# Mutating a nanobody against an archaeal molybdopterin synthase sulfur carrier subunit

The target was the molybdopterin synthase sulfur carrier subunit from Archaea.

Target sequence: MNIKIRAFGRYKDLMGKSEIKIKLKKGKTIWDVIDLLTEKYPILEKEKRFIIVSRNHTYASLETKLQDGDVITIFPPIVSGG

Starting nanobody, numbered sequentially along the chain: DVQLVESGGGVVQPGGSLRLSCVASGYPYSIDYGGWYRQAPGKEREKVAHIASKGYIGYADSAKGRFTISRDESKNTVYLQMNSLRPEDTAAYYCRAIGGYDLTPYWGQGTLVTVSS

Predicted complex (target, then binder):
């Protein structure tokens, strides 16, 4: 299945793009996308649980199964000083 | 279609060395993340080593000091040099790659490493 990932803020800068495509096997979830992101960019591992995610412009749980054509948007967490 | 092909597995005695290779074919861009995982009989698959975006390298504790991961971007190939092999290193070794253009993950079919006297 084909999924689009949209990145905002420092995630856009890190990835060098605002939007990328990903091909996944059926039965994968939003958490599987987050796993891939932190695998490719290990600097994100410490904030993995705090990445803000929406699916097709709507909040969805990390356990939500992906469907073909889904657009997943990722935002950095709100950063407090220190 | 993208395919990852592992090679270099085999049977060696304890203390021996093997060099695993993972060649990506059918991918129009270079590999940005390459990793090696292994699965021993009756155990979960575990990461052994990775070389990530911007050249960040990591090793599992069991591999540190004995295994070295590297890549040749011109050949779209990731290597795992395994030295001082022990019987507990016996497993199927799998290559994992994530492309430099997207987040699409790939797995190889695996290559078997057996370390026994």
């Amino acid at each position: 299945m084909n999924i689009k990932i949209r990145a905002f803020g420092r995630y856009k800068d890190l990835m060098g793009k605002s939007e990328i495509k990903i091909k996944l096997k059926k039965g994968k979830t939003i958490w599987d996308v987050i796993d891939l992101l932190t695998e490719k960019y290990p600097i994100l591992e410490k904030e993995k649980r705090f990445i803000i995610v929406s699916r097709n412009h709507t909040y969805a749980s990390l356990e939500t199964k992906l469907q073909d054509g889904d657009v997943i948007t990722i935002f950095p967490p709100i950063v407090s000083g220190g | 279609d993208v395919q990852l092909v592992e090679s270099g597995g085999g049977v060696v005695q304890p203390g021996g060395s093997l060099r695993l290779s993972c060649v990506a074919s059918g991918y129009p861009y270079s590999i940005d993340y390459g990793g090696w995982y292994r699965q021993a009989p009756g155990k979960e698959r575990e990461k052994v080593a990775h070389i990530a975006s911007k050249g960040y390298i990591g090793y599992a504790d069991s591999a540190k000091g004995r295994f070295t991961i590297s890549r040749d971007e011109s050949k779209n190939t990731v290597y795992l040099q395994m030295n001082s092999l022990r019987p507990e290193d016996t497993a199927a070794y799998y290559c994992r790659a994530i492309g430099g253009y997207d987040l699409t993950p790939y797995w190889g079919q695996g290559t078997l490493v057996t370390v026994s006297s």

All structures and binding outcomes described here were computed rather than measured.

## K54T

The predicted effect of K54T, in the binder's CDR2, was negative. Lys54 had only grazed target Leu14, and with the shorter, uncharged threonine the complex could not be modelled reliably. So slight a contact did not explain the loss. The starting design remained the parent sequence.

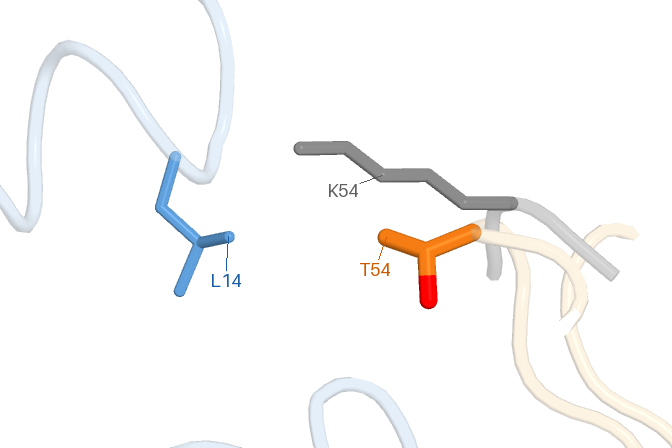
K54T beside target Leu14, with the old side chain in gray, the new one in orange and the target in blue. These views use one predicted model apiece and draw its polar contacts as dashes; the text counts only contacts that most of the models share.

## L103E

The CDR3 variant L103E was predicted to bind more weakly and was dropped. Leu103 had nestled against target Ile20, Ile22, Leu37 and Lys40, a largely hydrophobic patch between a strand and a helix. The variant had no dependable binding orientation. Burying a carboxylate among aliphatic side chains is costly, which probably made glutamate a poor match.

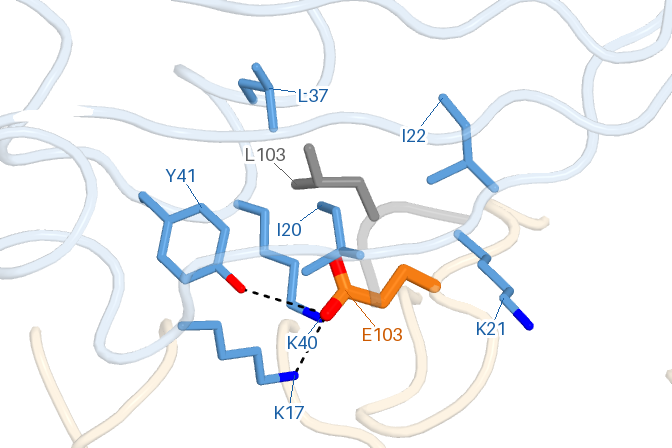
L103E among target residues including Ile20, Ile22, Leu37 and Lys40.

## Y33N+T104K

Together, Y33N in CDR1 and T104K in CDR3 had a negative predicted effect, and neither was kept. Tyr33 had hydrogen-bonded to target Glu39 and rested against Glu39 and Lys40, while the binder's Thr104 had hydrogen-bonded to the backbone of target Lys23. Neither new residue could be placed with confidence. Losing either interaction might have mattered, but the pair could not show which.

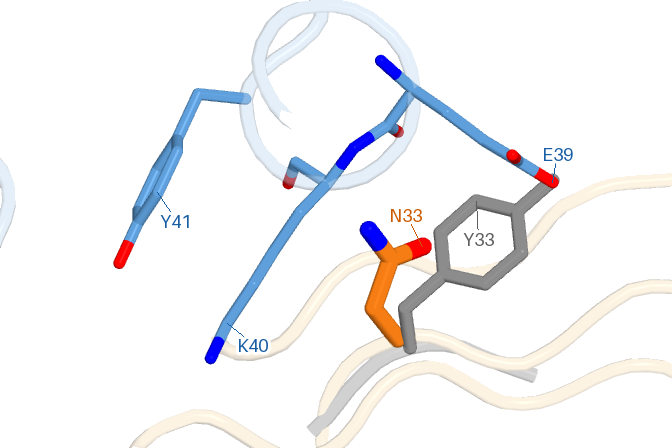
Y33N near target Glu39, Lys40 and Tyr41, with the variant laid onto the parent's pose.

## A52S

A52S left predicted binding about the same. In CDR2, Ala52 had lain against target Pro42, a small nonpolar side chain meeting a nonpolar ring. Serine added a hydroxyl with little bulk, but the model was too uncertain to show whether the contact survived. The parent sequence kept alanine.

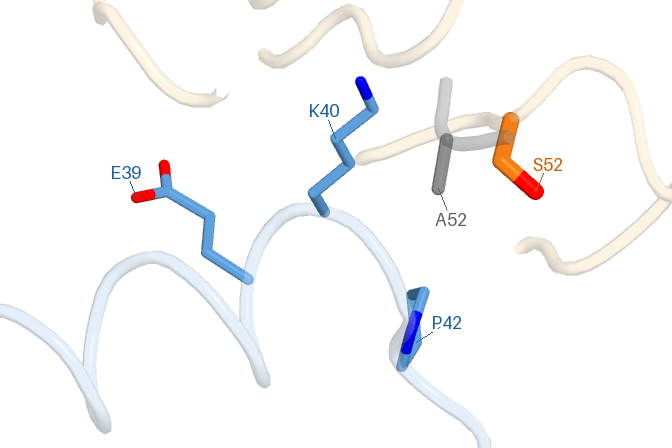
A52S with target Glu39, Lys40 and Pro42.

## I98L

The predicted effect of I98L in CDR3 was neutral, so it was not adopted. Isoleucine and leucine both packed against target Glu39 and Lys40. These isomers differ only in branching, and either could apparently cover the nonpolar stems of those charged side chains.

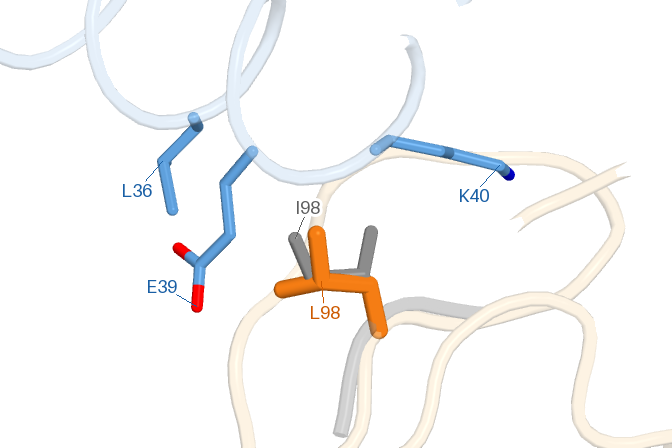
I98L with target Leu36, Glu39 and Lys40.

## P28G

With P28G in CDR1, the nanobody was predicted to bind more tightly. Neither proline nor glycine made a lasting contact with the target, but the binder's Leu103 gained a backbone-to-backbone hydrogen bond with target Lys21. Replacing rigid proline with flexible glycine may have let the loops settle differently, an indirect effect that the contacts could not confirm. This variant became the parent sequence.

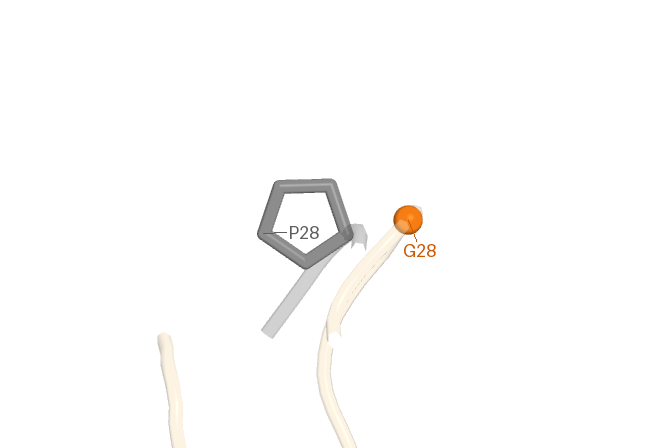
P28G, with no target residue close enough to be drawn.

## S53R

S53R made little difference to predicted binding and was set aside. In CDR2, Ser53 had touched target Lys40 and Tyr41 and shared a backbone-to-backbone hydrogen bond with Lys40. The much longer arginine found no stable partner. In CDR3, Thr104 lost its bond to the backbone of target Lys23, while the backbone of Gly100 gained one to target Lys17, perhaps offsetting some of the losses.

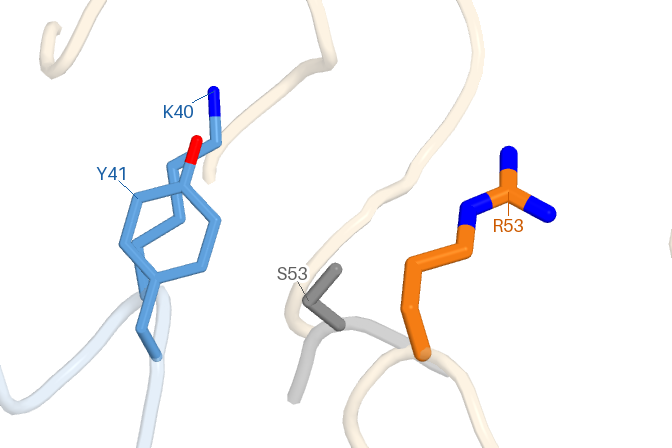
S53R near target Lys40 and Tyr41.

## Y33L

Y33L had a strongly negative predicted effect, leaving the parent sequence unchanged. Leucine had neither the flat ring nor the hydroxyl that Tyr33 had offered to target Glu39 and Lys40, and no reliable arrangement of the complex emerged. Hydrophobicity alone seemed insufficient at this CDR1 position.

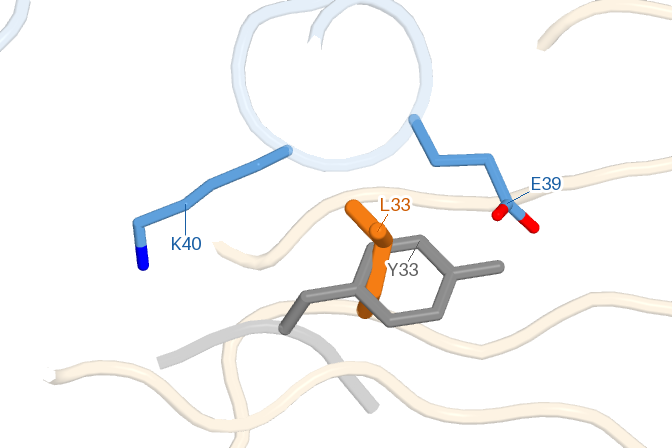
Y33L beside target Glu39 and Lys40.

## D32S+Y101L

The variant carrying D32S in CDR1 and Y101L in CDR3 was predicted to bind more weakly and was discarded. Asp32 had formed a salt bridge with target Lys40, which neutral Ser32 only brushed. The backbone of Tyr101 had hydrogen-bonded to target Lys17, whereas Leu101 made only glancing contact with Lys17, Ile20 and Lys40. The bond between binder Leu103 and target Lys21 also disappeared. The lost charge pair was a plausible cause, though neither mutation was tested alone.

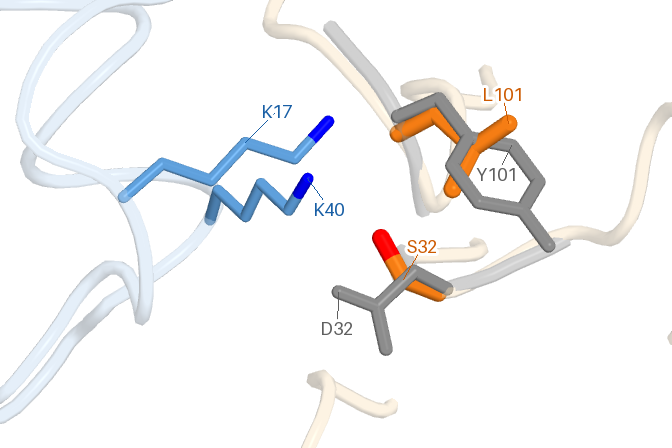
D32S+Y101L with target Lys17 and Lys40.

## L103F

For L103F, the predicted effect was negative. In CDR3, Leu103 had fitted against target Ile5, Ile20, Ile22, Leu37 and Lys40 while its backbone paired with that of Lys21. Phenylalanine preserved hydrophobicity, yet the variant could not be positioned confidently. Taken with L103E, this suggested that the patch was sensitive to size and shape as well as polarity. Leucine stayed.

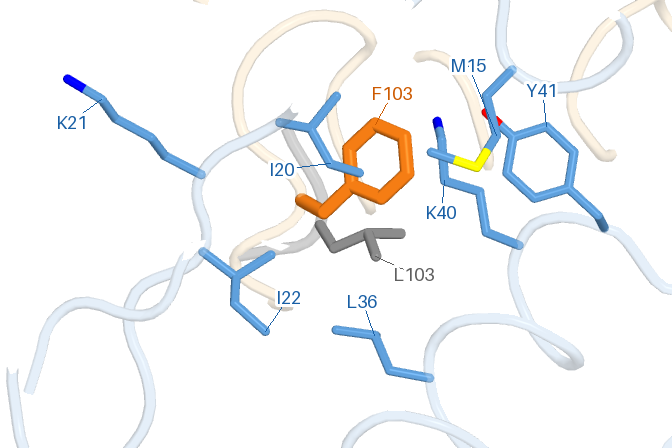
L103F among target residues including Ile20, Ile22, Leu36 and Lys40.

## Y33F

The Y33F variant was predicted to bind more weakly and was not retained. Phenylalanine kept the aromatic ring but lacked the hydroxyl for hydrogen bonding to target Glu39, and its placement was uncertain. The loss was milder than with leucine, suggesting that both ring and hydroxyl contributed.

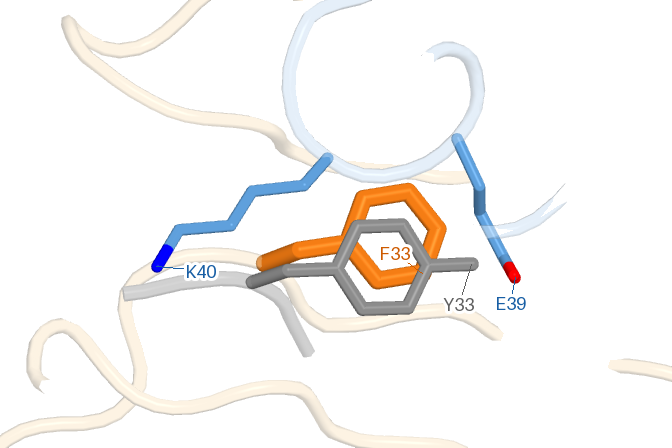
Y33F next to target Glu39 and Lys40.

## Y101I

Predicted binding was essentially unchanged by Y101I. Like tyrosine, isoleucine hydrogen-bonded to target Lys17 through its backbone, which probably explained why the ring was dispensable at this CDR3 position. The parent sequence retained Tyr101.

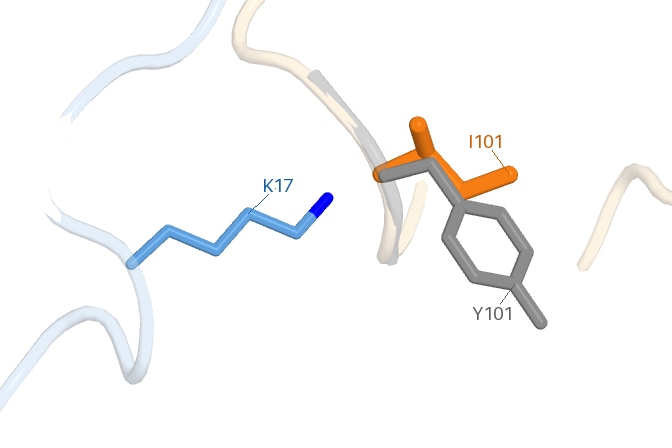
Y101I beside target Lys17.

## G100K

The predicted effect of G100K in CDR3 was positive, and the mutation joined P28G in the parent sequence. Gly100 had only skimmed target Lys17 and Lys40, whereas Lys100 made a backbone hydrogen bond to Lys40. No salt bridge appeared, so the benefit may have come from restricting a flexible backbone to a useful conformation.

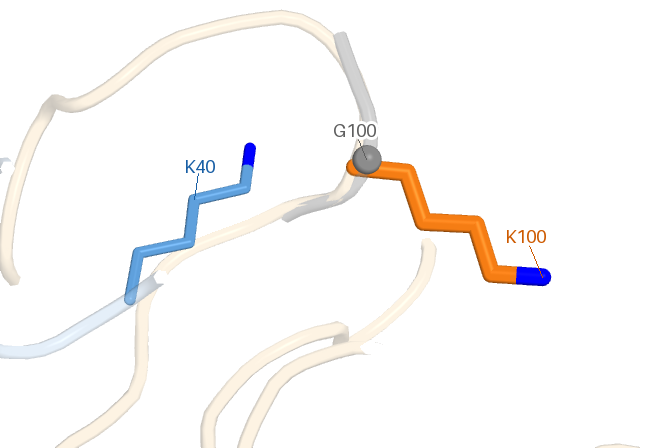
G100K near target Lys40.

## Y33W

With Y33W, the nanobody was predicted to bind more weakly, so tyrosine stayed. Tryptophan still lay against target Glu39 and Lys40, but its hydrogen bond went to the backbone of Glu39. Meanwhile, binder Ser53 lost its backbone bond with target Lys40 and its packing against Lys40 and Tyr41. The larger ring seemed to fit at the expense of CDR2.

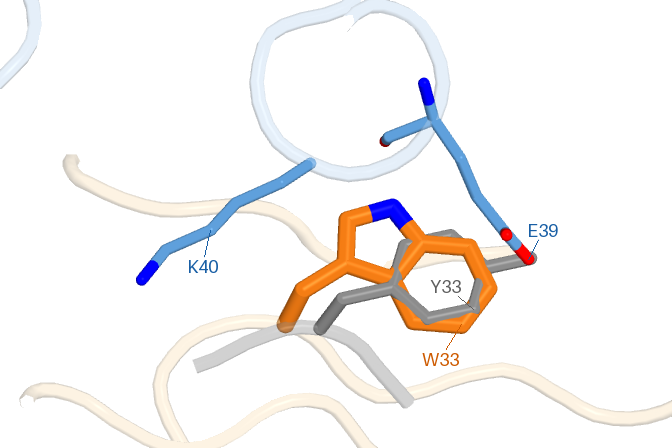
Y33W with target Glu39 and Lys40.

## D32E+G55D

Combining D32E in CDR1 with G55D in CDR2 had a positive predicted effect, and both were carried forward. Glu32 still packed against target Lys40, though without aspartate's salt bridge in this model. Asp55, like the glycine before it, had no persistent target contact. Its neighbour Tyr56 gained packing against target Pro42, while binder Ser53 stopped packing against Lys40. The new contact between rings may have helped, but neither mutation could be credited separately.

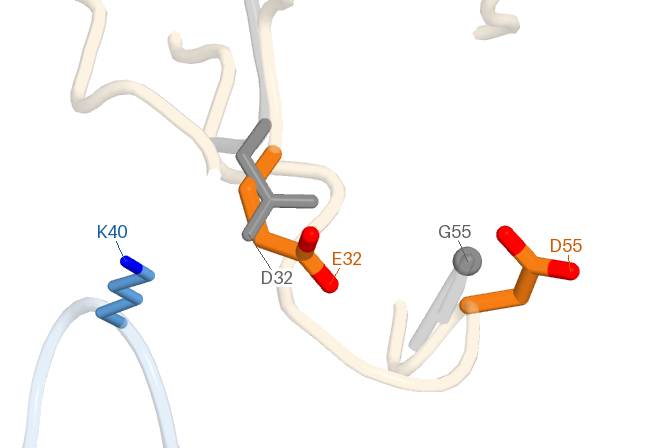
D32E+G55D with target Lys40.

## I98L in the updated parent sequence

Introduced alongside P28G, D32E, G55D and G100K, I98L gave a variant predicted to bind more tightly, and it was kept. Leu98 contacted target Glu39 and Lys40 just as isoleucine had. Further along CDR3, Tyr101 gained packing against target Ile20, and Asp102 traded its backbone hydrogen bond to target Lys40 for packing against Lys21. Because I98L had been neutral earlier, its benefit apparently depended on the intervening mutations, perhaps through the shape of the loop.

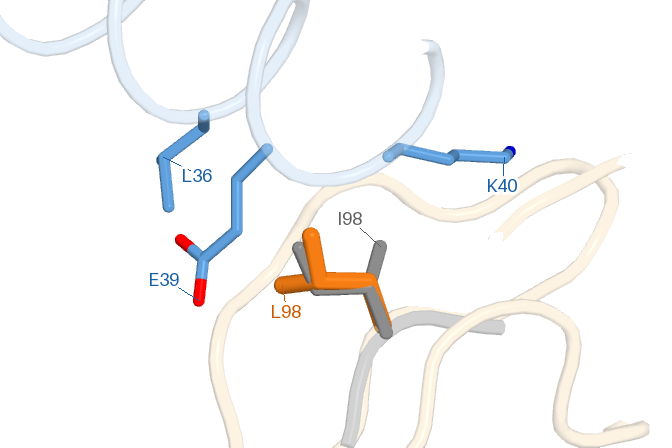
I98L in the updated parent sequence, near target Leu36, Glu39 and Lys40.

## P28G+D32E+G55D+I98L+G100K

This combination was the best design overall. It was predicted to bind far more tightly than the starting nanobody, with a confidently modelled interface in which Glu32 did form a salt bridge with target Lys40.

Final sequence: DVQLVESGGGVVQPGGSLRLSCVASGYGYSIEYGGWYRQAPGKEREKVAHIASKDYIGYADSAKGRFTISRDESKNTVYLQMNSLRPEDTAAYYCRALGKYDLTPYWGQGTLVTVSS

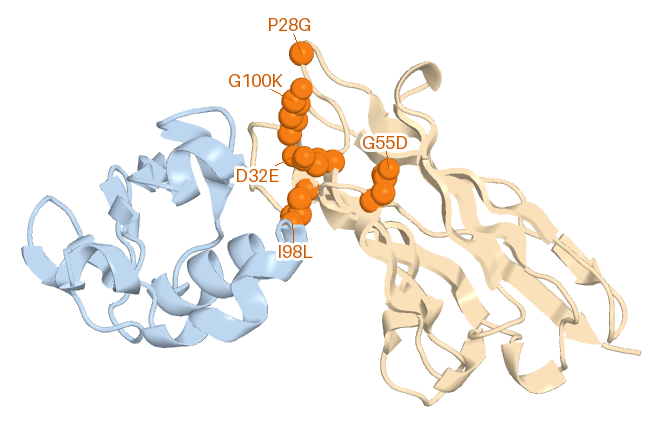
The whole final complex, with the target in pale blue, the binder in pale orange and the side chains that differ from the start as orange spheres.

## What this target wants from a binder

The predictions favored a binder that surrounded the target's helical Glu39 and Lys40. Glu39 took hydrogen bonds from binder Tyr33 and framework Tyr37, plus a salt bridge from Arg96, although the latter two were never varied. Lys40 was met by an acidic side chain at binder position 32, an aliphatic one at 98 (leucine in the final context), and the backbones of Ser53, Gly99 and Lys100. At position 33, tyrosine outperformed every replacement, probably because it combined a suitably sized ring with a hydroxyl.

Beside this polar center, the models favored leucine at binder position 103, against target Ile22, Leu36 and Leu37. Its backbone and the neighbouring Thr104 hydrogen-bonded to the target strand at Lys21 and Lys23, while binder Ala52 and Tyr56 covered target Pro42.

The predictions argued against replacing Tyr33, putting an acidic or bulky aromatic residue at 103 and, less certainly, removing the charge at 32. Threonine at 54 was also disfavored, for unclear reasons. The predicted gains came with conservative substitutions and changes to or from glycine in the loops, which left the central contacts largely in place.